# Side-chain replacements in a minibinder against a YCII-related protein

The target is a YCII-related domain-containing protein from Planococcaceae.

Target sequence: MIFVCMGYFDKDKMHQLPSEEFETLMAACQPHMEALKMTGNVLVDAGLDSEVTSLKRREGKVYVTDGLEAASSELIGSVFLIEADTLQQAIELAALHPTTQLDEAEKFGWRTEIRPVHTFTSSL

Starting binder sequence: SMTTAQKIERLEEIILSTEENIRVSQARIAESGGKNELAISVLAESRESLARAIAALEEAVAQYEREQ

Modelled complex:
Amino acid sequence: MIFVCMGYFDKDKMHQLPSEEFETLMAACQPHMEALKMTGNVLVDAGLDSEVTSLKRREGKVYVTDGLEAASSELIGSVFLIEADTLQQAIELAALHPTTQLDEAEKFGWRTEIRPVHTFTSSL
Amino acid sequence: SMTTAQKIERLEEIILSTEENIRVSQARIAESGGKNELAISVLAESRESLARAIAALEEAVAQYEREQ
């Protein structure tokens, strides 16, 4: 089975960090990312920039706007796909991710959502 | 999937980068006169990550030797 894992953060709390402290925090994530990858279960790993562009169809036309469509204090910062036999195994694997490993995660509202993948197709 | 030799190389890279993170965090703590709470917390986290990476490397080397 394939599961999509989405890591969220509180943008207001994270955007207050000076760039040097942000870089230190991101560097502390790296060992946890590598431990997760070394399990051999990660199919895709993507770290996201904070810029958001929203597209919506309305009255037969596609409209493009900057930012989130709905107001939210949260942004998605990471997406990873894992192969696991059960949801329970998916939880154990996803828990290895920095989002849920660092003590600092609580300060910045880091959290993970896990959803089973219904359809998976890759051109990569 | 990674071979044991590839895991060893990756763990060595992690160890080197984690040691650099420790040095950077120590410098930031010193610059603040011991008051940079985020850098203190990250230093503690990085030391734990380093210990885990060293233990994992030792296990991977032992596994590599068994495979020979």

All structures and binding effects described here are predicted by computation rather than measured in a laboratory.

## 1. Positions 11 and 17

The first mutant changes the binder's first helix: L to W at position 11 and S to M at position 17. L11 rests against target M38, while S17 has no steady contact.

For this pair, predicted binding to the target is much higher. W11 stays on M38, and M17 reaches target Q30 and E34. Among other shifts, binder R10 gains target M38 and binder I14 gains target A35. The larger side chains probably bury more surface, though neither can be credited alone. This mutant becomes the parent sequence, the design on which replacements are made and against which they are judged.

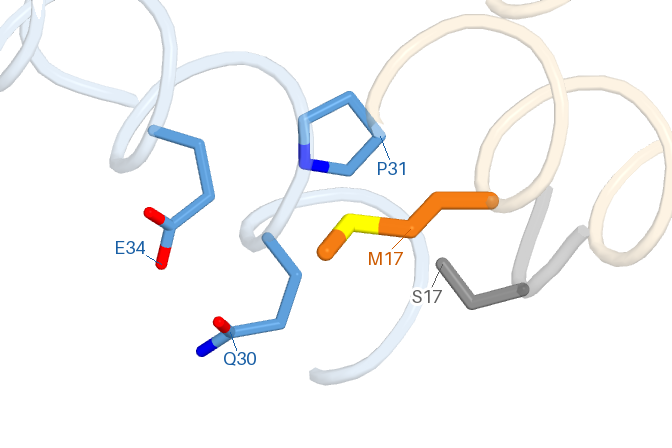
S to M at position 17, with the old side chain gray, the new one orange and target Q30, P31 and E34 blue. Each close-up shows one of several predicted models, with close polar atoms joined by dashes; the text follows the consensus of the predictions, so the two can differ.

## 2. Positions 1, 14 and 21

The replacements are S to M at position 1, I to R at 14 and N to L at 21. S1 has no steady contact, I14 lies against target P31, E34 and A35, and N21 hydrogen-bonds to the backbone of target A27.

The predicted verdict is a greatly impaired binder. No reliable bound structure emerges, but burying a charge at 14 or removing the hydrogen bond at 21 could be costly.

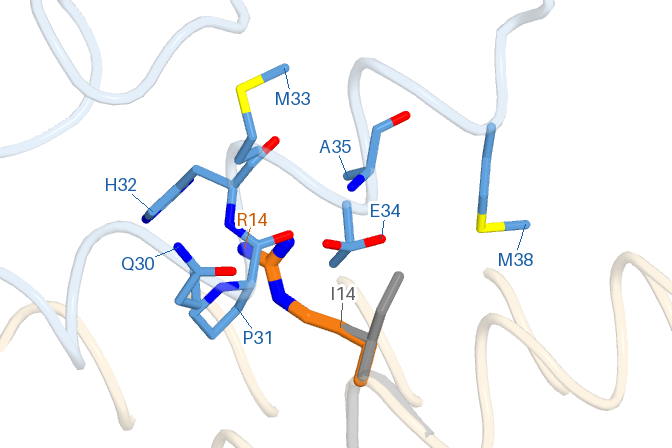
I to R at position 14, overlaid on the parent's pose near target P31, E34 and A35.

## 3. Positions 2, 11 and 17

This mutant combines M to E at position 2, W to L at 11 and M to R at 17. M2 and W11 touch target M38, and M17 touches target Q30 and E34.

In the prediction, these replacements hurt binding badly, leaving the binder's placement uncertain. They put charges at nonpolar contacts and shrink position 11, any of which might contribute.

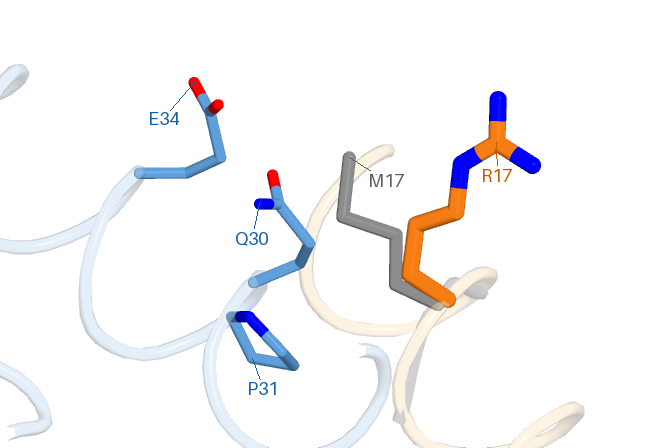
M to R at position 17, overlaid on the parent's pose near target Q30, P31 and E34.

## 4. Position 41

In the second helix, the replacement is S to K at position 41. The serine sits against target E104 and hydrogen-bonds to it.

For this replacement, predicted binding is much lower, even though K41 forms a salt bridge with E104. Perhaps the space suits a short side chain, and the charge pair cannot repay the cost of confining lysine and stripping away its water.

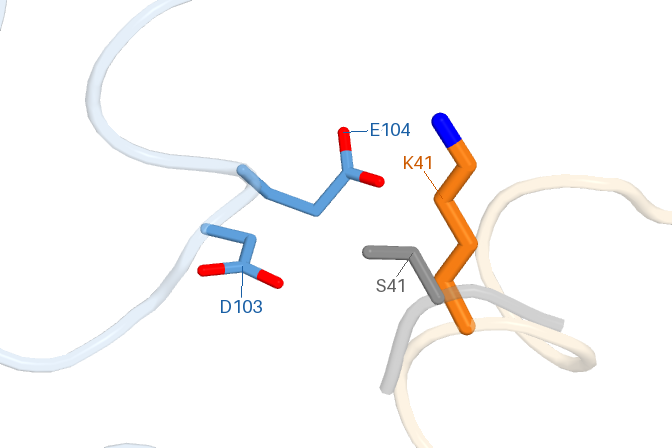
S to K at position 41, beside target D103 and E104.

## 5. Positions 14, 28 and 41

Here I to K at position 14 joins R to Y at 28 and S to R at 41. I14 touches target P31, E34 and A35, R28 makes a salt bridge with target E20, and S41 hydrogen-bonds to target E104.

The computed verdict is a far weaker binder, with no dependable picture of its contacts. Arginine at 41 may repeat lysine's problem there, although the other replacements could also matter.

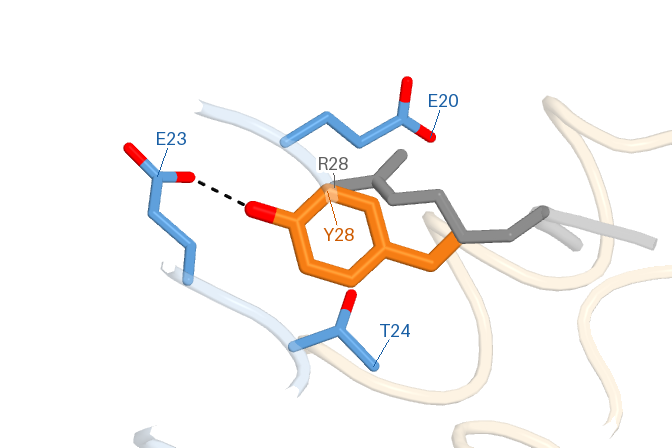
R to Y at position 28, near target E20, E23 and T24.

## 6. Positions 21, 38 and 49

The replacements are N to A at position 21, L to R at 38 and S to K at 49. N21 bonds to target A27, L38 leans on target E21 and E104, and S49 grazes target H32.

Together they hurt modelled binding severely, and the binder finds no convincing placement. Arginine might seem suited to the glutamates near 38, but leucine's packing may matter more. The missing asparagine is another suspect.

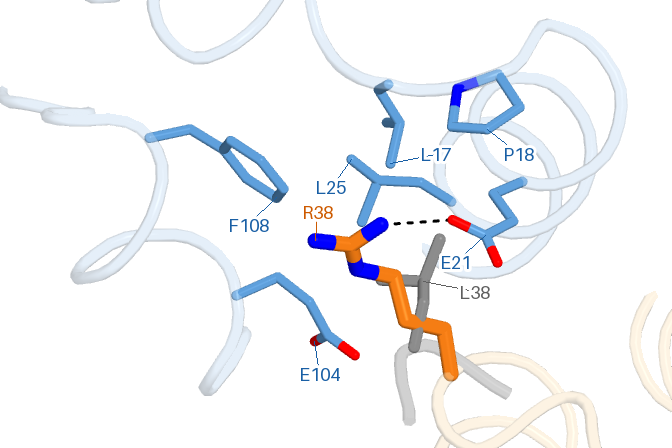
L to R at position 38, among target L17, E21, E104 and F108.

## 7. Positions 11 and 25

This mutant pairs W to M at position 11 with S to A at 25. W11 contacts target M38, and S25 only brushes target T24.

For this pair, predicted binding is steady. M11 still meets M38, although binder K7 loses it, and A25 has no lasting contact. Methionine seems an adequate nonpolar substitute, but the parent sequence keeps W11 and S25.

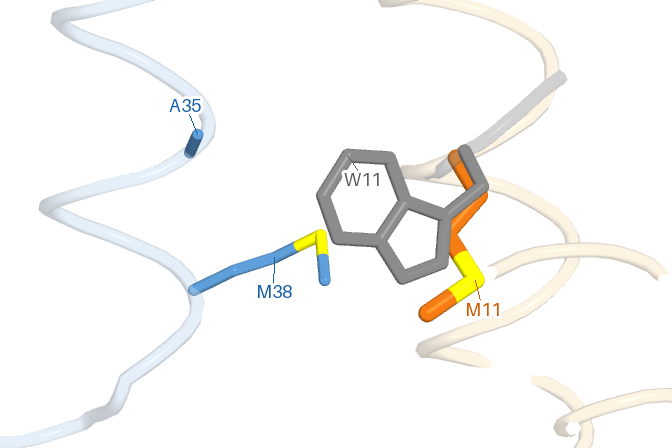
W to M at position 11, beside target A35 and M38.

## 8. Position 28

The replacement is R to K at position 28, where arginine lies against target E20 and forms a salt bridge with it.

The predicted verdict is an equivalent binder. K28 preserves the salt bridge, so arginine's particular shape appears unnecessary. R28 stays in the parent sequence.

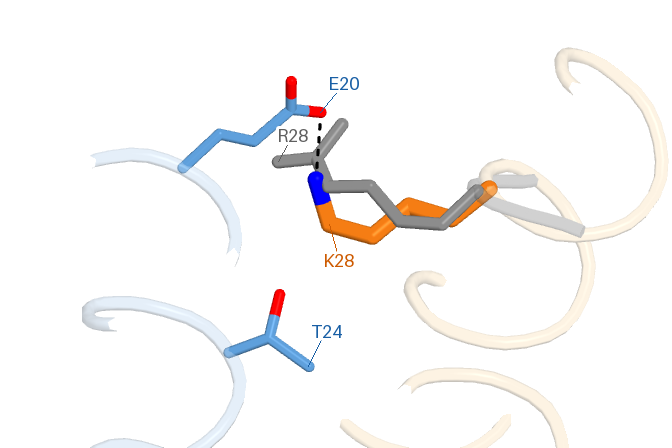
R to K at position 28, with target E20 and T24.

## 9. Positions 38 and 45

Next come L to F at position 38 and E to Y at 45. L38 touches target E21 and E104, while E45 hydrogen-bonds to target H32 and rests on target L102.

These replacements are predicted to hurt binding greatly, and no trustworthy complex results. The rigid aromatic rings may crowd the second helix away from the target, but their effects cannot be separated.

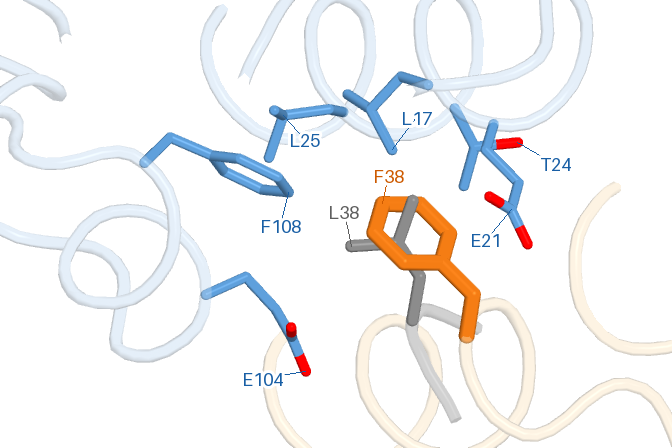
L to F at position 38, among target L17, E21, T24 and E104.

## 10. Positions 36, 42 and 49

This mutant carries N to R at position 36, V to R at 42 and S to K at 49. N36, in a loop, skims target E21, and S49 skims target H32. V42 sits against target T24 and A28 and has a backbone hydrogen bond with target E104.

For this combination, expected binding is far lower, and the bound arrangement is unresolved. Arginine may not fit valine's space. Once again, added positive charge fails to pay off on this glutamate-rich surface.

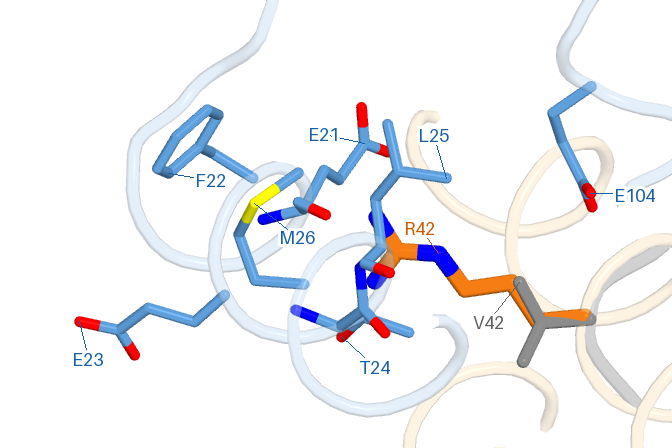
V to R at position 42, overlaid on the parent's pose near target E21, T24, L25 and E104.

## 11. Position 45

The replacement is E to D at position 45. The glutamate hydrogen-bonds to target H32 and touches target L102.

The computed verdict is a greatly improved binder. D45 retains those interactions and also nestles against H32. Aspartate is one methylene shorter, so it may make the same bond with less flexibility to lose, or let the helix sit closer. This mutant becomes the parent sequence.

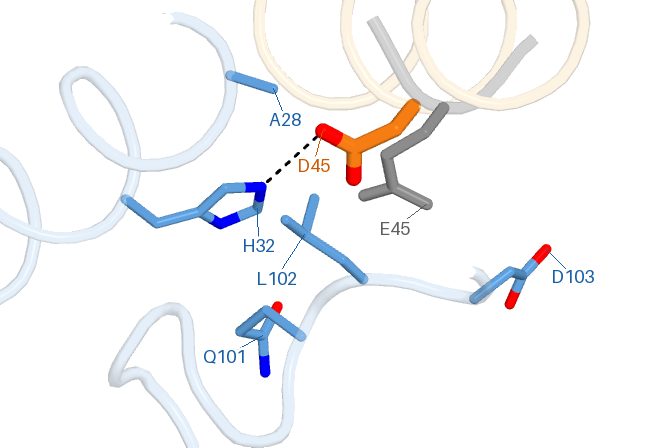
E to D at position 45, near target A28, H32 and L102.

## 12. Positions 18, 37 and 38

The replacements are T to I at position 18, E to T at 37 and L to I at 38. T18 just reaches target P31, E37 grazes target E104 and K107, and L38 contacts target E21 and E104.

In the prediction, they help binding. I18 settles on P31, and I38 adds target L17 and T24 to leucine's contacts. T37 remains peripheral, and binder S49 loses a hydrogen bond to target H32. Fuller nonpolar packing probably explains the gain, though no replacement is tested alone. All three enter the parent sequence.

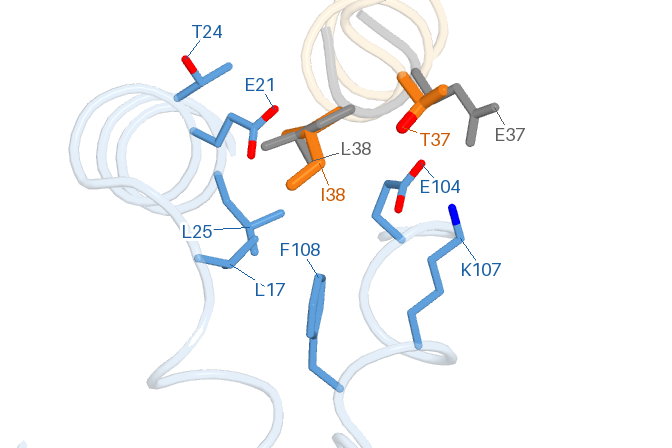
L to I at position 38 and E to T at 37, near target L17, E21, T24, E104 and K107.

## 13. Position 21

The replacement is N to Y at position 21. The asparagine touches target A27 and hydrogen-bonds to its backbone.

For tyrosine, predicted binding is much lower. Y21 spreads across target A27, Q30 and P31, but the hydrogen bond is gone. Wider contact apparently cannot replace a small, well-placed polar group, which also fits the earlier mutants carrying leucine or alanine here.

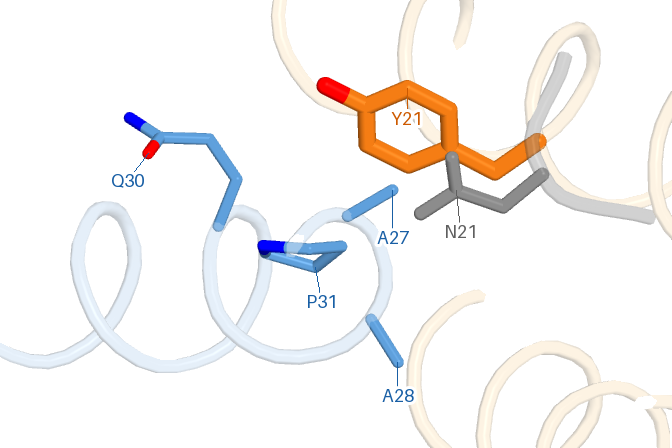
N to Y at position 21, beside target A27, Q30 and P31.

## 14. Positions 31 and 38

This mutant pairs E to D at position 31 with I to A at 38. E31 lies near the like charge of target E20, and I38 contacts target L17, E21, T24 and E104.

The modelled verdict is an impaired binder. D31 makes no steady contact, and A38 keeps only E21. The lost packing probably outweighs any relief from charge repulsion.

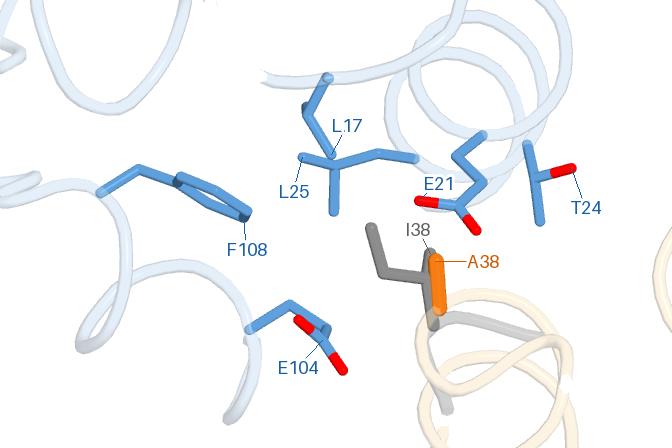
I to A at position 38, among target L17, E21, T24 and E104.

## 15. Position 52

The replacement is R to K at position 52, where the second helix only brushes target H32 and Q101.

It neither helps nor hurts predicted binding. K52 has no persistent contact, suggesting that this edge position contributes little. The parent sequence keeps R52.

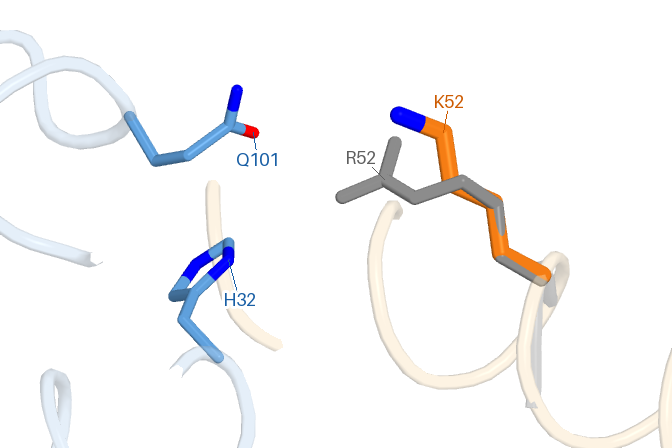
R to K at position 52, near target H32 and Q101.

## 16. Position 28

Here the replacement is R to I at position 28. In the current parent sequence, arginine lies along target E20 and hydrogen-bonds to its backbone and to target T24.

For isoleucine, computed binding is steady. I28 keeps the packing against E20 without the hydrogen bonds. These bonds may be worth little because water can satisfy the same groups. R28 is retained.

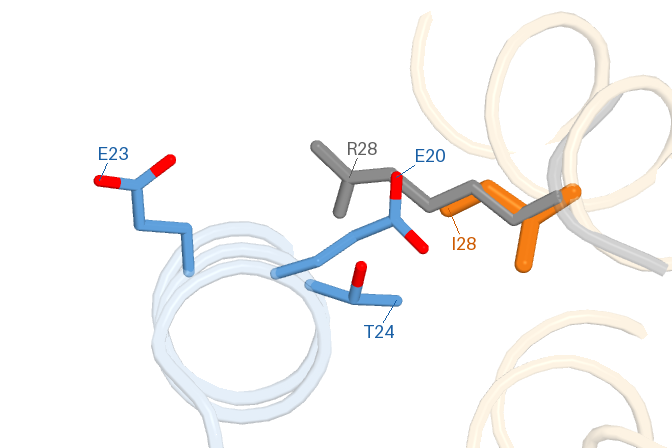
R to I at position 28, with target E20, E23 and T24.

## 17. Position 45

The replacement is D to E at position 45. The aspartate hydrogen-bonds to target H32 and sits against both it and target L102.

The predicted verdict is a weaker binder. E45 makes the same contacts, so they do not explain the loss. Still, the preference for the shorter side chain now holds in both directions, and D45 stays.

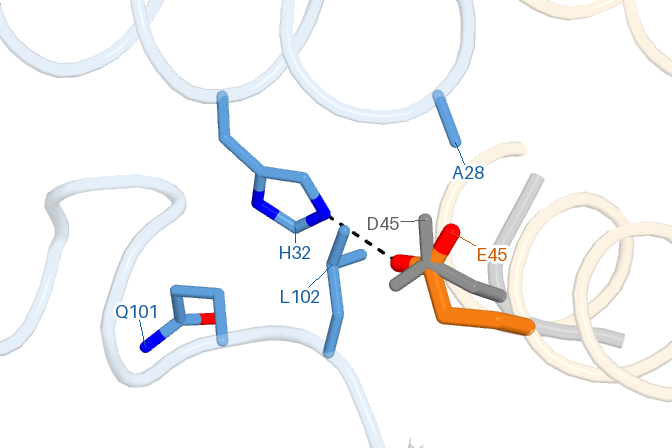
D to E at position 45, near target A28, H32 and L102.

## 18. Positions 7, 14 and 21

This mutant combines K to H at position 7, I to F at 14 and N to L at 21. K7 touches target M38, I14 touches target P31 and E34, and N21 bonds to the backbone of target A27.

The combination hurts predicted binding severely. H7 scarcely reaches M38, F14 adds target A35, and L21 meets A27 and P31 without a hydrogen bond. Binder W11, M17 and R28 also lose interactions. The missing bond at 21 is a likely cause, perhaps compounded by phenylalanine's bulk.

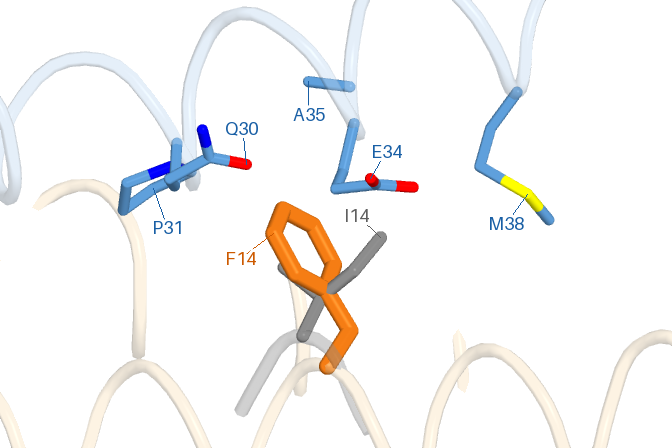
I to F at position 14, beside target P31, E34, A35 and M38.

## 19. Positions 7, 11 and 14

The replacements are K to F at position 7, W to L at 11 and I to L at 14. K7 contacts target M38, W11 covers target A35 and M38, and I14 meets target P31 and E34.

For this set, predicted binding is lower. F7 and L14 keep their predecessors' partners, but L11 misses A35. Binder M2 loses M38, M17 loses E34, and R28 loses its bond to the backbone of target E20. The first helix may fit less snugly, though no single replacement can be blamed.

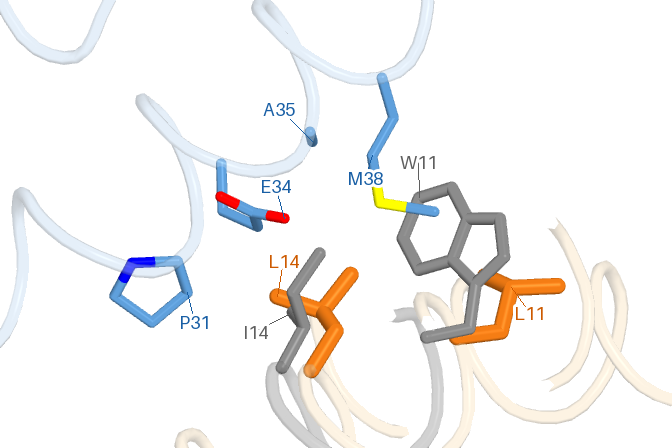
I to L at position 14 and W to L at 11, with target P31, E34, A35 and M38.

## What the predictions favor

The best design is mutant 12, which carries the replacements from mutants 1, 11 and 12. Its interface is confidently modelled, and it is predicted to bind far better than the start.

Final binder sequence: SMTTAQKIERWEEIILMIEENIRVSQARIAESGGKNTIAISVLADSRESLARAIAALEEAVAQYEREQ

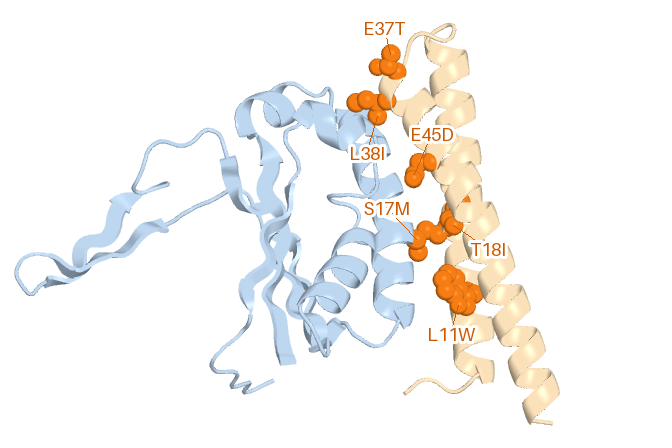
The final complex, with the target pale blue, the binder pale orange and side chains that differ from the start as orange spheres.

On the binder's first helix, the predictions favor nonpolar coverage of target P31, E34, A35 and M38, supplied by W11, I14, M17 and I18. Methionine also serves at 11. Binder R10 adds a salt bridge to target E34, although its value is untested. Asparagine is strongly favored at 21, where it bonds to the backbone of target A27.

On the second helix, they favor compact side chains: isoleucine at 38 against target L17, E21, T24 and E104, serine at 41 beside target E104, and aspartate rather than glutamate at 45 against target H32 and L102. Valine at 42 covers target T24 and A28, but is never varied alone. Binder positions 28 and 52 are more forgiving, accepting lysine at either and isoleucine at 28.

The clearest things to avoid are tyrosine at 21 and lysine at 41. Combined replacements also argue, less directly, against positive charges at 14, 17, 38 and 42, aromatic rings at 14, 38 and 45, and alanine at 38. Overall, the predictions favor close fit and well-placed hydrogen bonds over extra bulk or charge matching.